The target is YpeA, a bacterial acetyltransferase. Its binding site here is a mostly nonpolar patch with polar groups in and around it, formed where helices, strands and loops meet.

Target sequence: MPIREFCMADYTSVLALWQDAGLELNPSDSFEGLQKKLERDPDLFLVVEEDGQILGALLAGYDGRRGWLYHMAIHPFGQGQGWGKRMLEELEARLKAKGCQKLNLLIEPSYTGAQDFFERLGYRCDELIFMEKWLD

The starting binder is a nanobody (VHH): DVQLVESGGGLVQAGGSLRLSCAASGFTLSSYSMYWGRQAPGKGREWVSGIYKANGYLIYASSVKGRFTISRDNAKNTLYLQMNNLKPEDTALYYCARVDMGYLESPIYWGQGTQVTVSS

Folding the sequences together gives this model.
């Protein structure tokens, strides 16, 4: 059972994993940004640790209406061992305990294989137009 | 075509040192996460060390941390593993690997390996 909550001592390792996996990082993923995230939903930021090495990381949130999965990556050392499924099951259980009934995520088309992975776990792809605006 | 050719293995006494090399061809080594793995007689393959492509972050198995050092020379397109204070349990066939990092699925390309034997 190597799944636990992220702590700031993990920052460099988790950011390195996300960056190497090709996830697009932004200012919210800065040291200060993740500190603020932990003040809100520390139990929805999970890592897989084995022998002092971070082998997976998952950042999620609950806004009182929906769960949101923002970043997820599994190190090659942990792939093929079901860690992605186990991390999502743990996240889903934690969200259910908060009264959350739906978990959402966005998948960039360049993330080959991600849609299939989530669909095999019961996620559905909706045809929606995503809109954004920076508030600065 | 992708090729990884390991060298530098051999017979060494416990406490000794070896430096492994992995010459990469068919791709630019610094554009990929690169790893060393090993397989001891009668055991499964295990990861030893890695270096991430984008930020150079280093990862080590707990059994080798402090004794082994992974590095790369991008000009020579070569990956290295410096192994110090070798122990009999380090005896294994050592493989170089290129990992095409994805966040959920990561194809792996292995070399053929170089033998390291540590005598007591």
């Amino acid at each position: 059972m190597p799944i636990r909550e992220f702590c700031m001592a993990d920052y460099t390792s988790v950011l390195a994993l996300w960056q190497d996996a090709g996830l697009e990082l932004n200012p919210s993923d800065s040291f200060e940004g993740l500190q603020k995230k932990l003040e809100r939903d520390p139990d929805l930021f999970l890592v897989v640790e084995e022998d002092g090495q971070i082998l997976g990381a998952l950042l999620a949130g609950y806004d009182g209406r929906r769960g949101w999965l923002y970043h997820m990556a599994i190190h090659p050392f942990g792939q093929g061992q079901g860690w992605g499924k186990r991390m999502l099951e743990e996240l889903e259980a934690r969200l259910k305990a908060k009264g959350c009934q739906k978990l959402n995520l966005l998948i960039e088309p360049s993330y080959t294989g991600a849609q299939d992975f989530f669909e095999r776990l019961g996620y559905r792809c909706d045809e929606l137009i995503f809109m954004e605006k920076w508030l600065d | 075509d992708v090729q990884l050719v390991e060298s530098g293995g051999g017979l060494v006494q416990a406490g000794g040192s070896l430096r492994l090399s992995c010459a990469a061809s068919g791709f630019t080594l610094s554009s990929y996460s690169m790893y060393w793995g090993r397989q001891a007689p009668g055991k499964g393959r295990e990861w030893v060390s890695g270096i991430y492509k984008a930020n150079g972050y280093l990862i080590y198995a707990s059994s080798v941390k402090g004794r082994f050092t992974i590095s790369r020379d991008n000009a020579k397109n070569t990956l290295y593993l410096q192994m110090n204070n070798l122990k009999p349990e380090d005896t294994a066939l050592y493989y170089c690997a290129r990992v095409d990092m994805g966040y959920l699925e990561s194809p792996i390309y292995w070399g053929q390996g170089t033998q390291v034997t540590v005598s007591s």

All structures and effects are computed rather than measured, with each outcome drawn from a comparison of predicted interfaces. Each candidate makes one swap in the current lead, the best binder so far, and is judged against it.

## Candidate 1: Y103->P

In the binder's CDR3, Y103 rests against target L23, M72, Y111 and A114. What happens when proline replaces it?

Result: The candidate ranks far better and becomes the current lead. P103 touches target A21, L23, A73 and Y111, and forms a backbone-to-backbone hydrogen bond with target I74. The compact, rigid ring probably lets the loop approach closely and holds it in position for that bond.

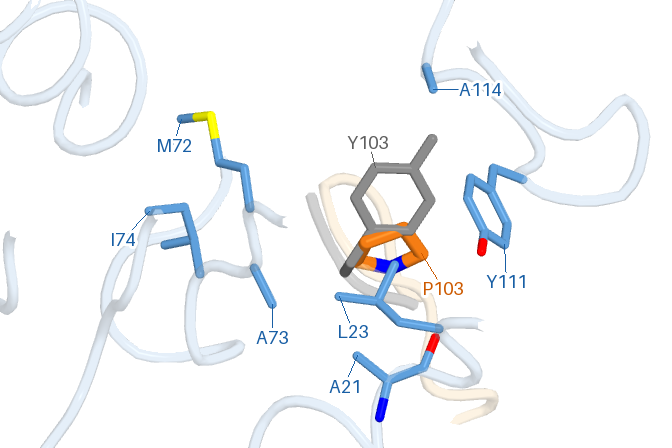
Y103->P, with the old side chain gray, the new one orange, and target A21, L23, M72, A73, I74, Y111 and A114 blue. Only one of the repeated predictions is pictured each time, with dashes for its possible hydrogen bonds; only those that persist from model to model count as bonds in the text.

## Candidate 2: I59->L

I59, in CDR2, lies against target Q53 and H75. How does its isomer leucine compare?

Result: It scores below the current lead, so isoleucine stays. L59 touches only target H75. The position may prefer a side chain that branches next to the backbone, as isoleucine does.

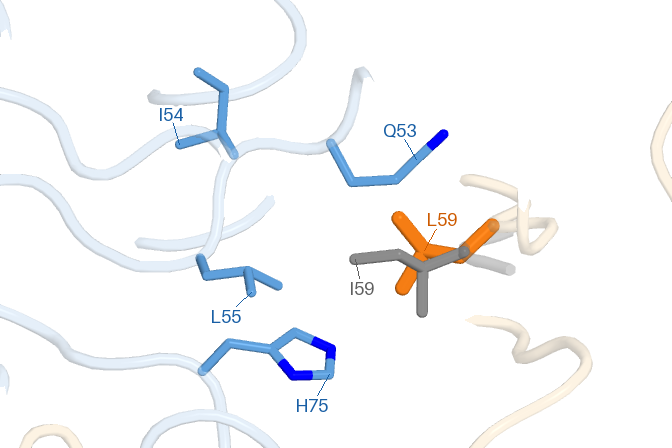
I59->L beside target Q53, I54, L55 and H75.

## Candidate 3: P103->D

Binder P103 sits among target A21, L23, A73 and Y111 and bonds to the I74 backbone. What does aspartate do here?

Result: The swap is expected to reduce affinity sharply and is dropped. D103 only grazes target Q79 and Y111. The I74 bond disappears, as does one from binder G102 to target Q79. A charge probably suits this nonpolar spot poorly, and the loop also loses proline's rigidity.

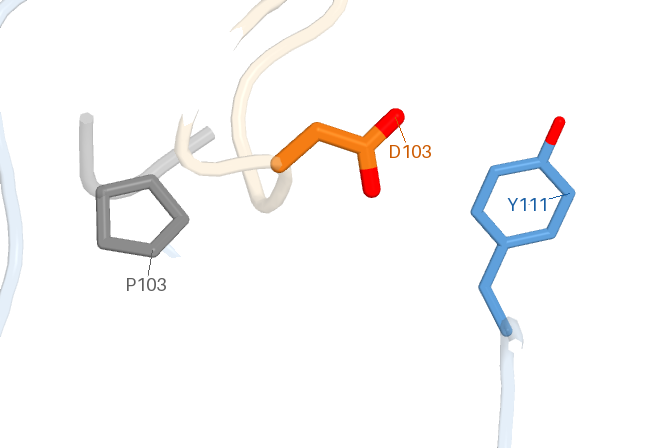
P103->D near target Y111, with the old binder laid onto the new pose.

## Candidate 4: L104->H

L104, in CDR3, nestles against target M72, A114, F117 and F118. How does histidine fare among them?

Result: It ranks far worse, and leucine remains. H104 has the same neighbors, so the likely cost is placing a polar ring in a hydrophobic pocket. Elsewhere, binder Y57 loses its hydrogen bond to target S13.

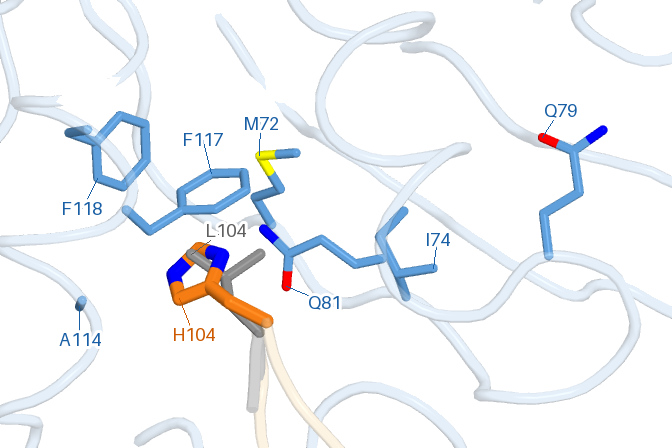
L104->H among target M72, I74, A114, F117 and F118.

## Candidate 5: Y57->D

Y57, in CDR2, touches target S13 and A16 and hydrogen-bonds to S13. What follows from a swap to aspartate?

Result: The predicted effect is positive, and D57 joins the current lead, although it merely brushes target A16. Binder W47 gains a hydrogen bond to the target P76 backbone, and binder M101 reaches target H75. Binder K53 trades a salt bridge and a hydrogen bond with target D20 for packing, while binder A54 leaves target Q19. Removing the bulky ring may let the interface resettle, but no single contact explains the gain.

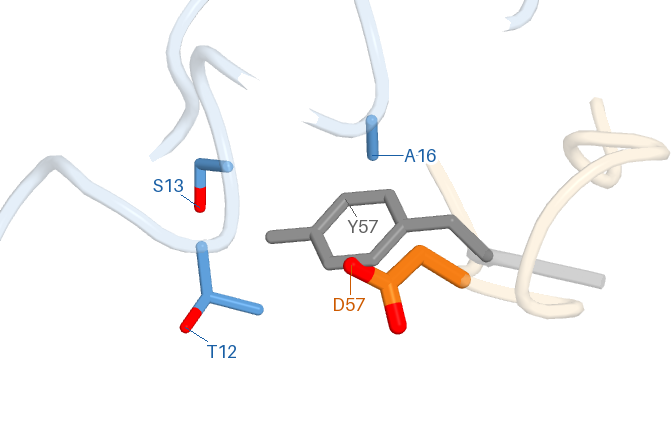
Y57->D beside target T12, S13 and A16.

## Candidate 6: P107->K

P107, in CDR3, has no lasting contact with the target. Does lysine here change anything?

Result: The candidate scores above the current lead and replaces it. K107 makes no lasting contact either. Binder A54 regains target Q19, while binder M101, P103 and L104 lose touch with target H75, A21 and F118, respectively. These shifts do not explain the gain, which might come from a freer loop backbone.

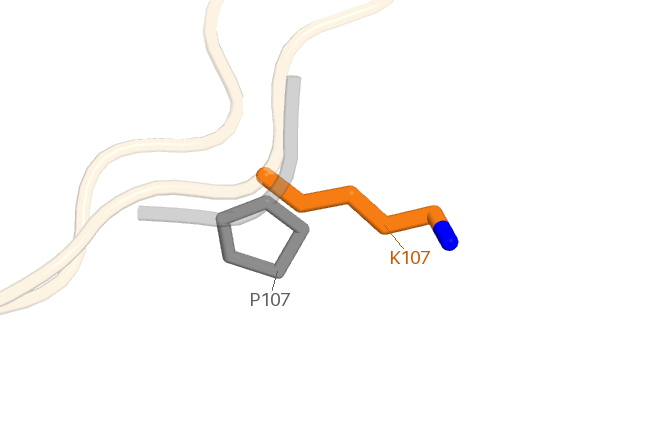
P107->K, with no target residue close enough to draw.

## Candidate 7: S106->T

S106, in CDR3, hydrogen-bonds to target Q79 through both backbone and side chain. What is the effect of threonine?

Result: The predicted effect is negative, so serine stays. T106 keeps only the side-chain bond, and binder G102 also loses its backbone bond to target Q79. The added methyl probably disturbs the loop's fit around that glutamine.

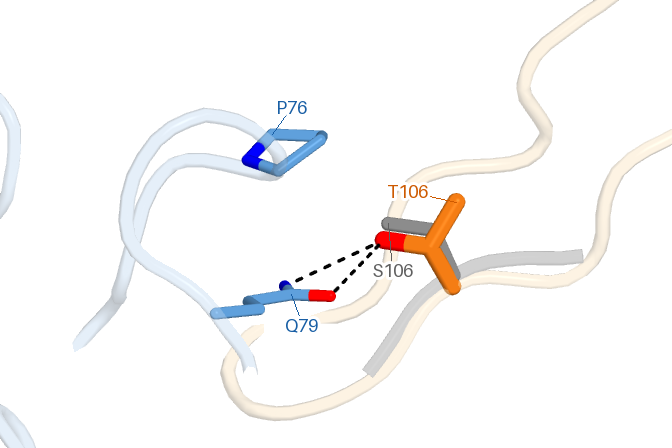
S106->T beside target P76 and Q79.

## Candidate 8: G50->V

G50, in CDR2, makes no consistent target contact. What happens with valine in its place?

Result: It scores far below the current lead and is set aside. V50 does not engage the target either. Binder L104 regains target F118, but binder Y35 loses its hydrogen bond to target H75, and binder W47 loses its bond and packing with target P76. Valine likely crowds these aromatic neighbors.

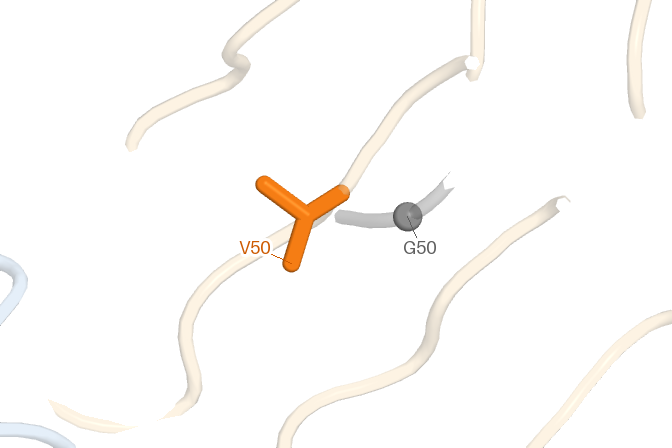
G50->V, with no target residue near enough to show.

## Candidate 9: I59->V

Binder I59 now touches target Q53, H75 and F77. How does the smaller valine compare?

Result: It ranks about the same, and the current lead keeps isoleucine. V59 holds target H75 and F77 but not Q53, so that contact seems dispensable. Valine shares isoleucine's branching, which may be why it is tolerated where leucine is not.

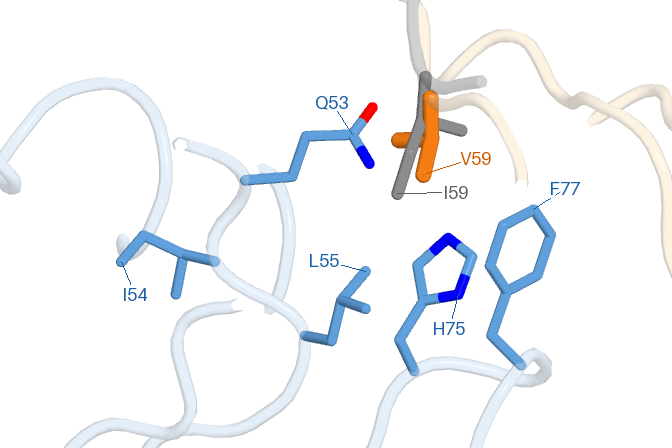
I59->V beside target Q53, I54, L55, H75 and F77.

## Candidate 10: M101->W

M101, in CDR3, lies against target D20, A21 and P76. What does tryptophan do in that space?

Result: The swap is expected to reduce affinity greatly and is not kept. W101 retains those contacts and adds target L17 and H75, while binder L104 picks up target F118. The contacts alone do not explain the loss; a large rigid ring may strain a space that flexible methionine fits.

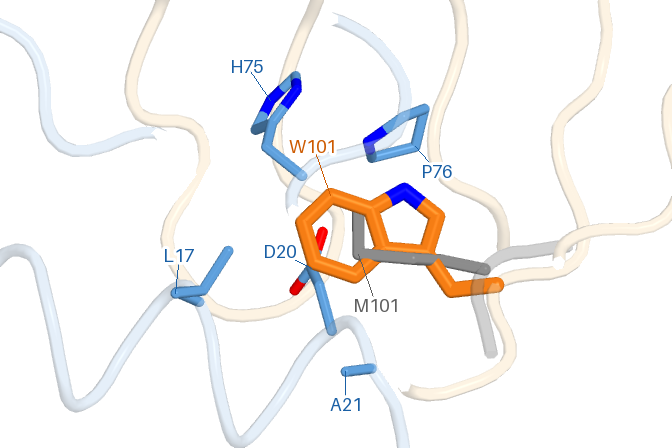
M101->W among target L17, D20, A21, H75 and P76.

## Candidate 11: G50->Y

Binder G50 has no side chain and no regular target partner. How does tyrosine fare there?

Result: It ranks worse, so glycine stays. Y50 reaches target H75, P76 and F77, and binder M101 gains target L17. However, binder Y35 loses its hold on target H75, and binder W47 its bond to target P76. Tyrosine seems to disturb the same neighbors as valine, with its own contacts perhaps repaying part of the cost.

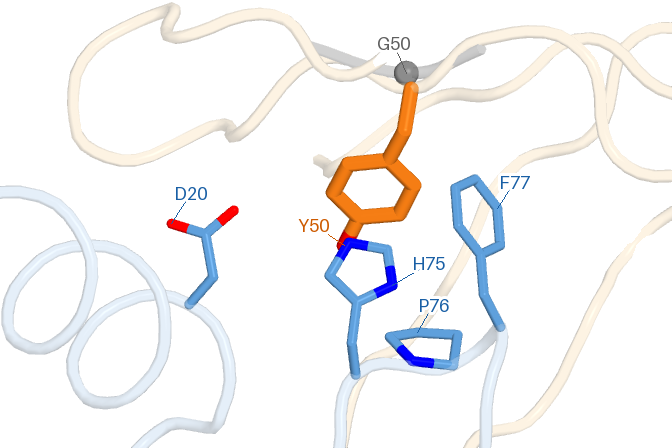
G50->Y beside target D20, H75, P76 and F77.

## Candidate 12: G102->L

The backbone of G102, in CDR3, hydrogen-bonds to target Q79. What comes of placing leucine here?

Result: The predicted effect is negative, and glycine is retained. L102 keeps the bond and touches target Y111, while binder P103 regains target A21. With no contact lost, the cause may be a loop shape that glycine adopts more easily.

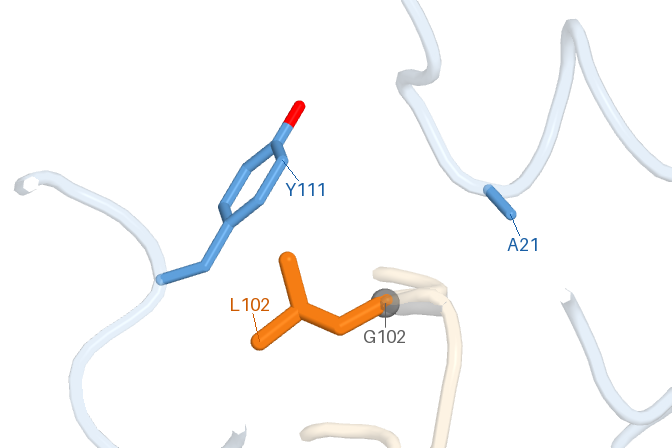
G102->L near target A21 and Y111.

## Candidate 13: L104->F

Binder L104 now contacts target M72, A114 and F117. How does phenylalanine compare?

Result: It scores about level with the current lead, which keeps leucine. F104 holds the same partners and adds target F118. Set beside histidine, this suggests that the pocket accepts a ring provided it is nonpolar.

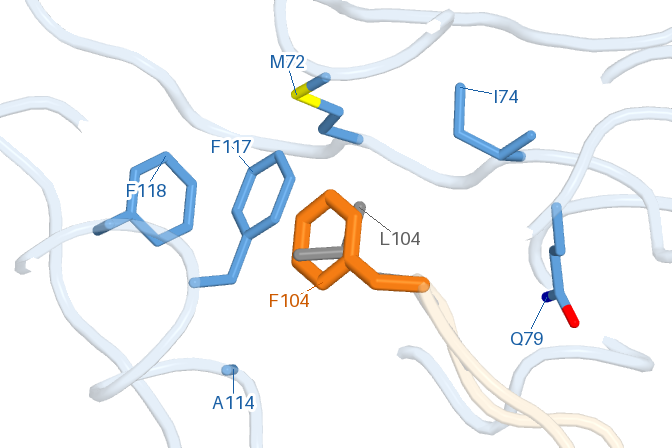
L104->F among target M72, I74, A114, F117 and F118.

## Candidate 14: E105->N

E105, in CDR3, leans on target T112. What does the shorter, neutral asparagine do?

Result: Predicted affinity is essentially unchanged, and glutamate stays. N105 replaces the packing with a hydrogen bond to the target T112 backbone. The negative charge appears unnecessary here.

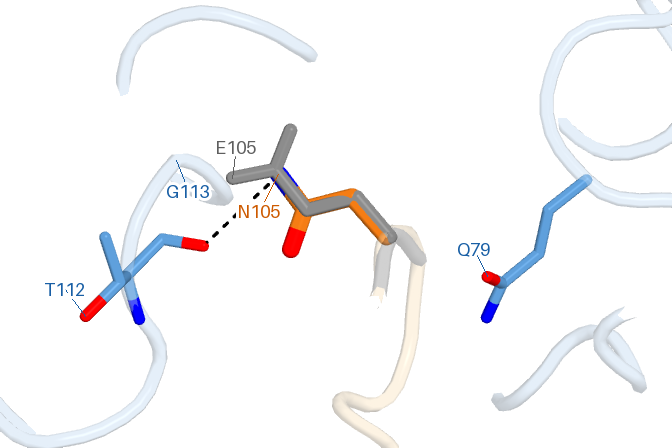
E105->N beside target Q79, T112 and G113.

## Candidate 15: G102->S

Binder G102 meets target Q79 through a backbone hydrogen bond. What happens with serine?

Result: The candidate ranks far worse and is dropped. S102 keeps the bond and binder P103 gains target A21, so contacts do not account for the loss. Since both serine and leucine score below glycine, backbone freedom probably matters more than side-chain size.

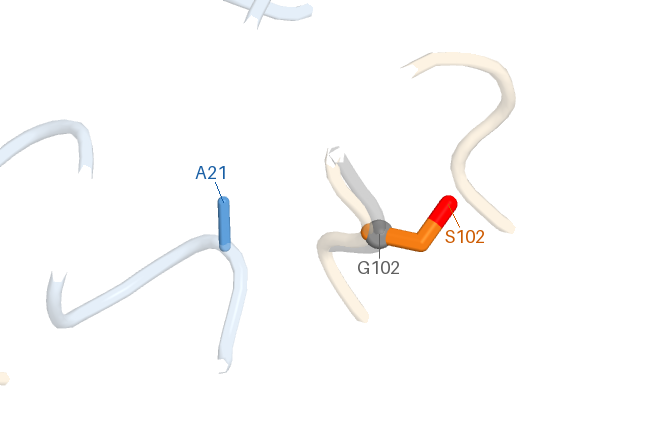
G102->S near target A21.

## What the predictions favor

The best design carries Y103->P, Y57->D and P107->K. It ranks far better than the start, and its interface is predicted with confidence.

Final sequence: DVQLVESGGGLVQAGGSLRLSCAASGFTLSSYSMYWGRQAPGKGREWVSGIYKANGDLIYASSVKGRFTISRDNAKNTLYLQMNNLKPEDTALYYCARVDMGPLESKIYWGQGTQVTVSS

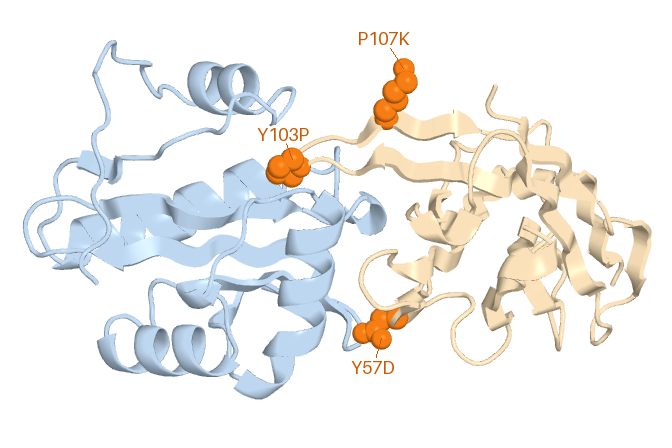
The final complex, with the target pale blue, the binder pale orange and side chains that differ from the start as orange spheres.

In CDR3, the predictions favor flexible methionine at 101, glycine at 102, proline at 103 bonded to the target I74 backbone, and leucine or phenylalanine at 104 against target M72, A114 and F117. Serine at 106 joins binder G102 in holding target Q79. Position 105 accepts glutamate or asparagine, and lysine outranks proline at 107.

Elsewhere, the binder's aromatic Y35 and W47 hold target H75, P76 and F77, apparently helped by the room glycine leaves at 50. Binder S33, Y52, K53 and A54 gather around target D20, though no swap tests them. Binder position 59 suits isoleucine or valine, and 57 does better with aspartate than tyrosine.

The predictions disfavor aspartate at binder position 103, a polar ring at 104, leucine at 59, extra bulk at 101 or 106, and replacing glycine at 50 or 102, even when the new side chain touches more of the target.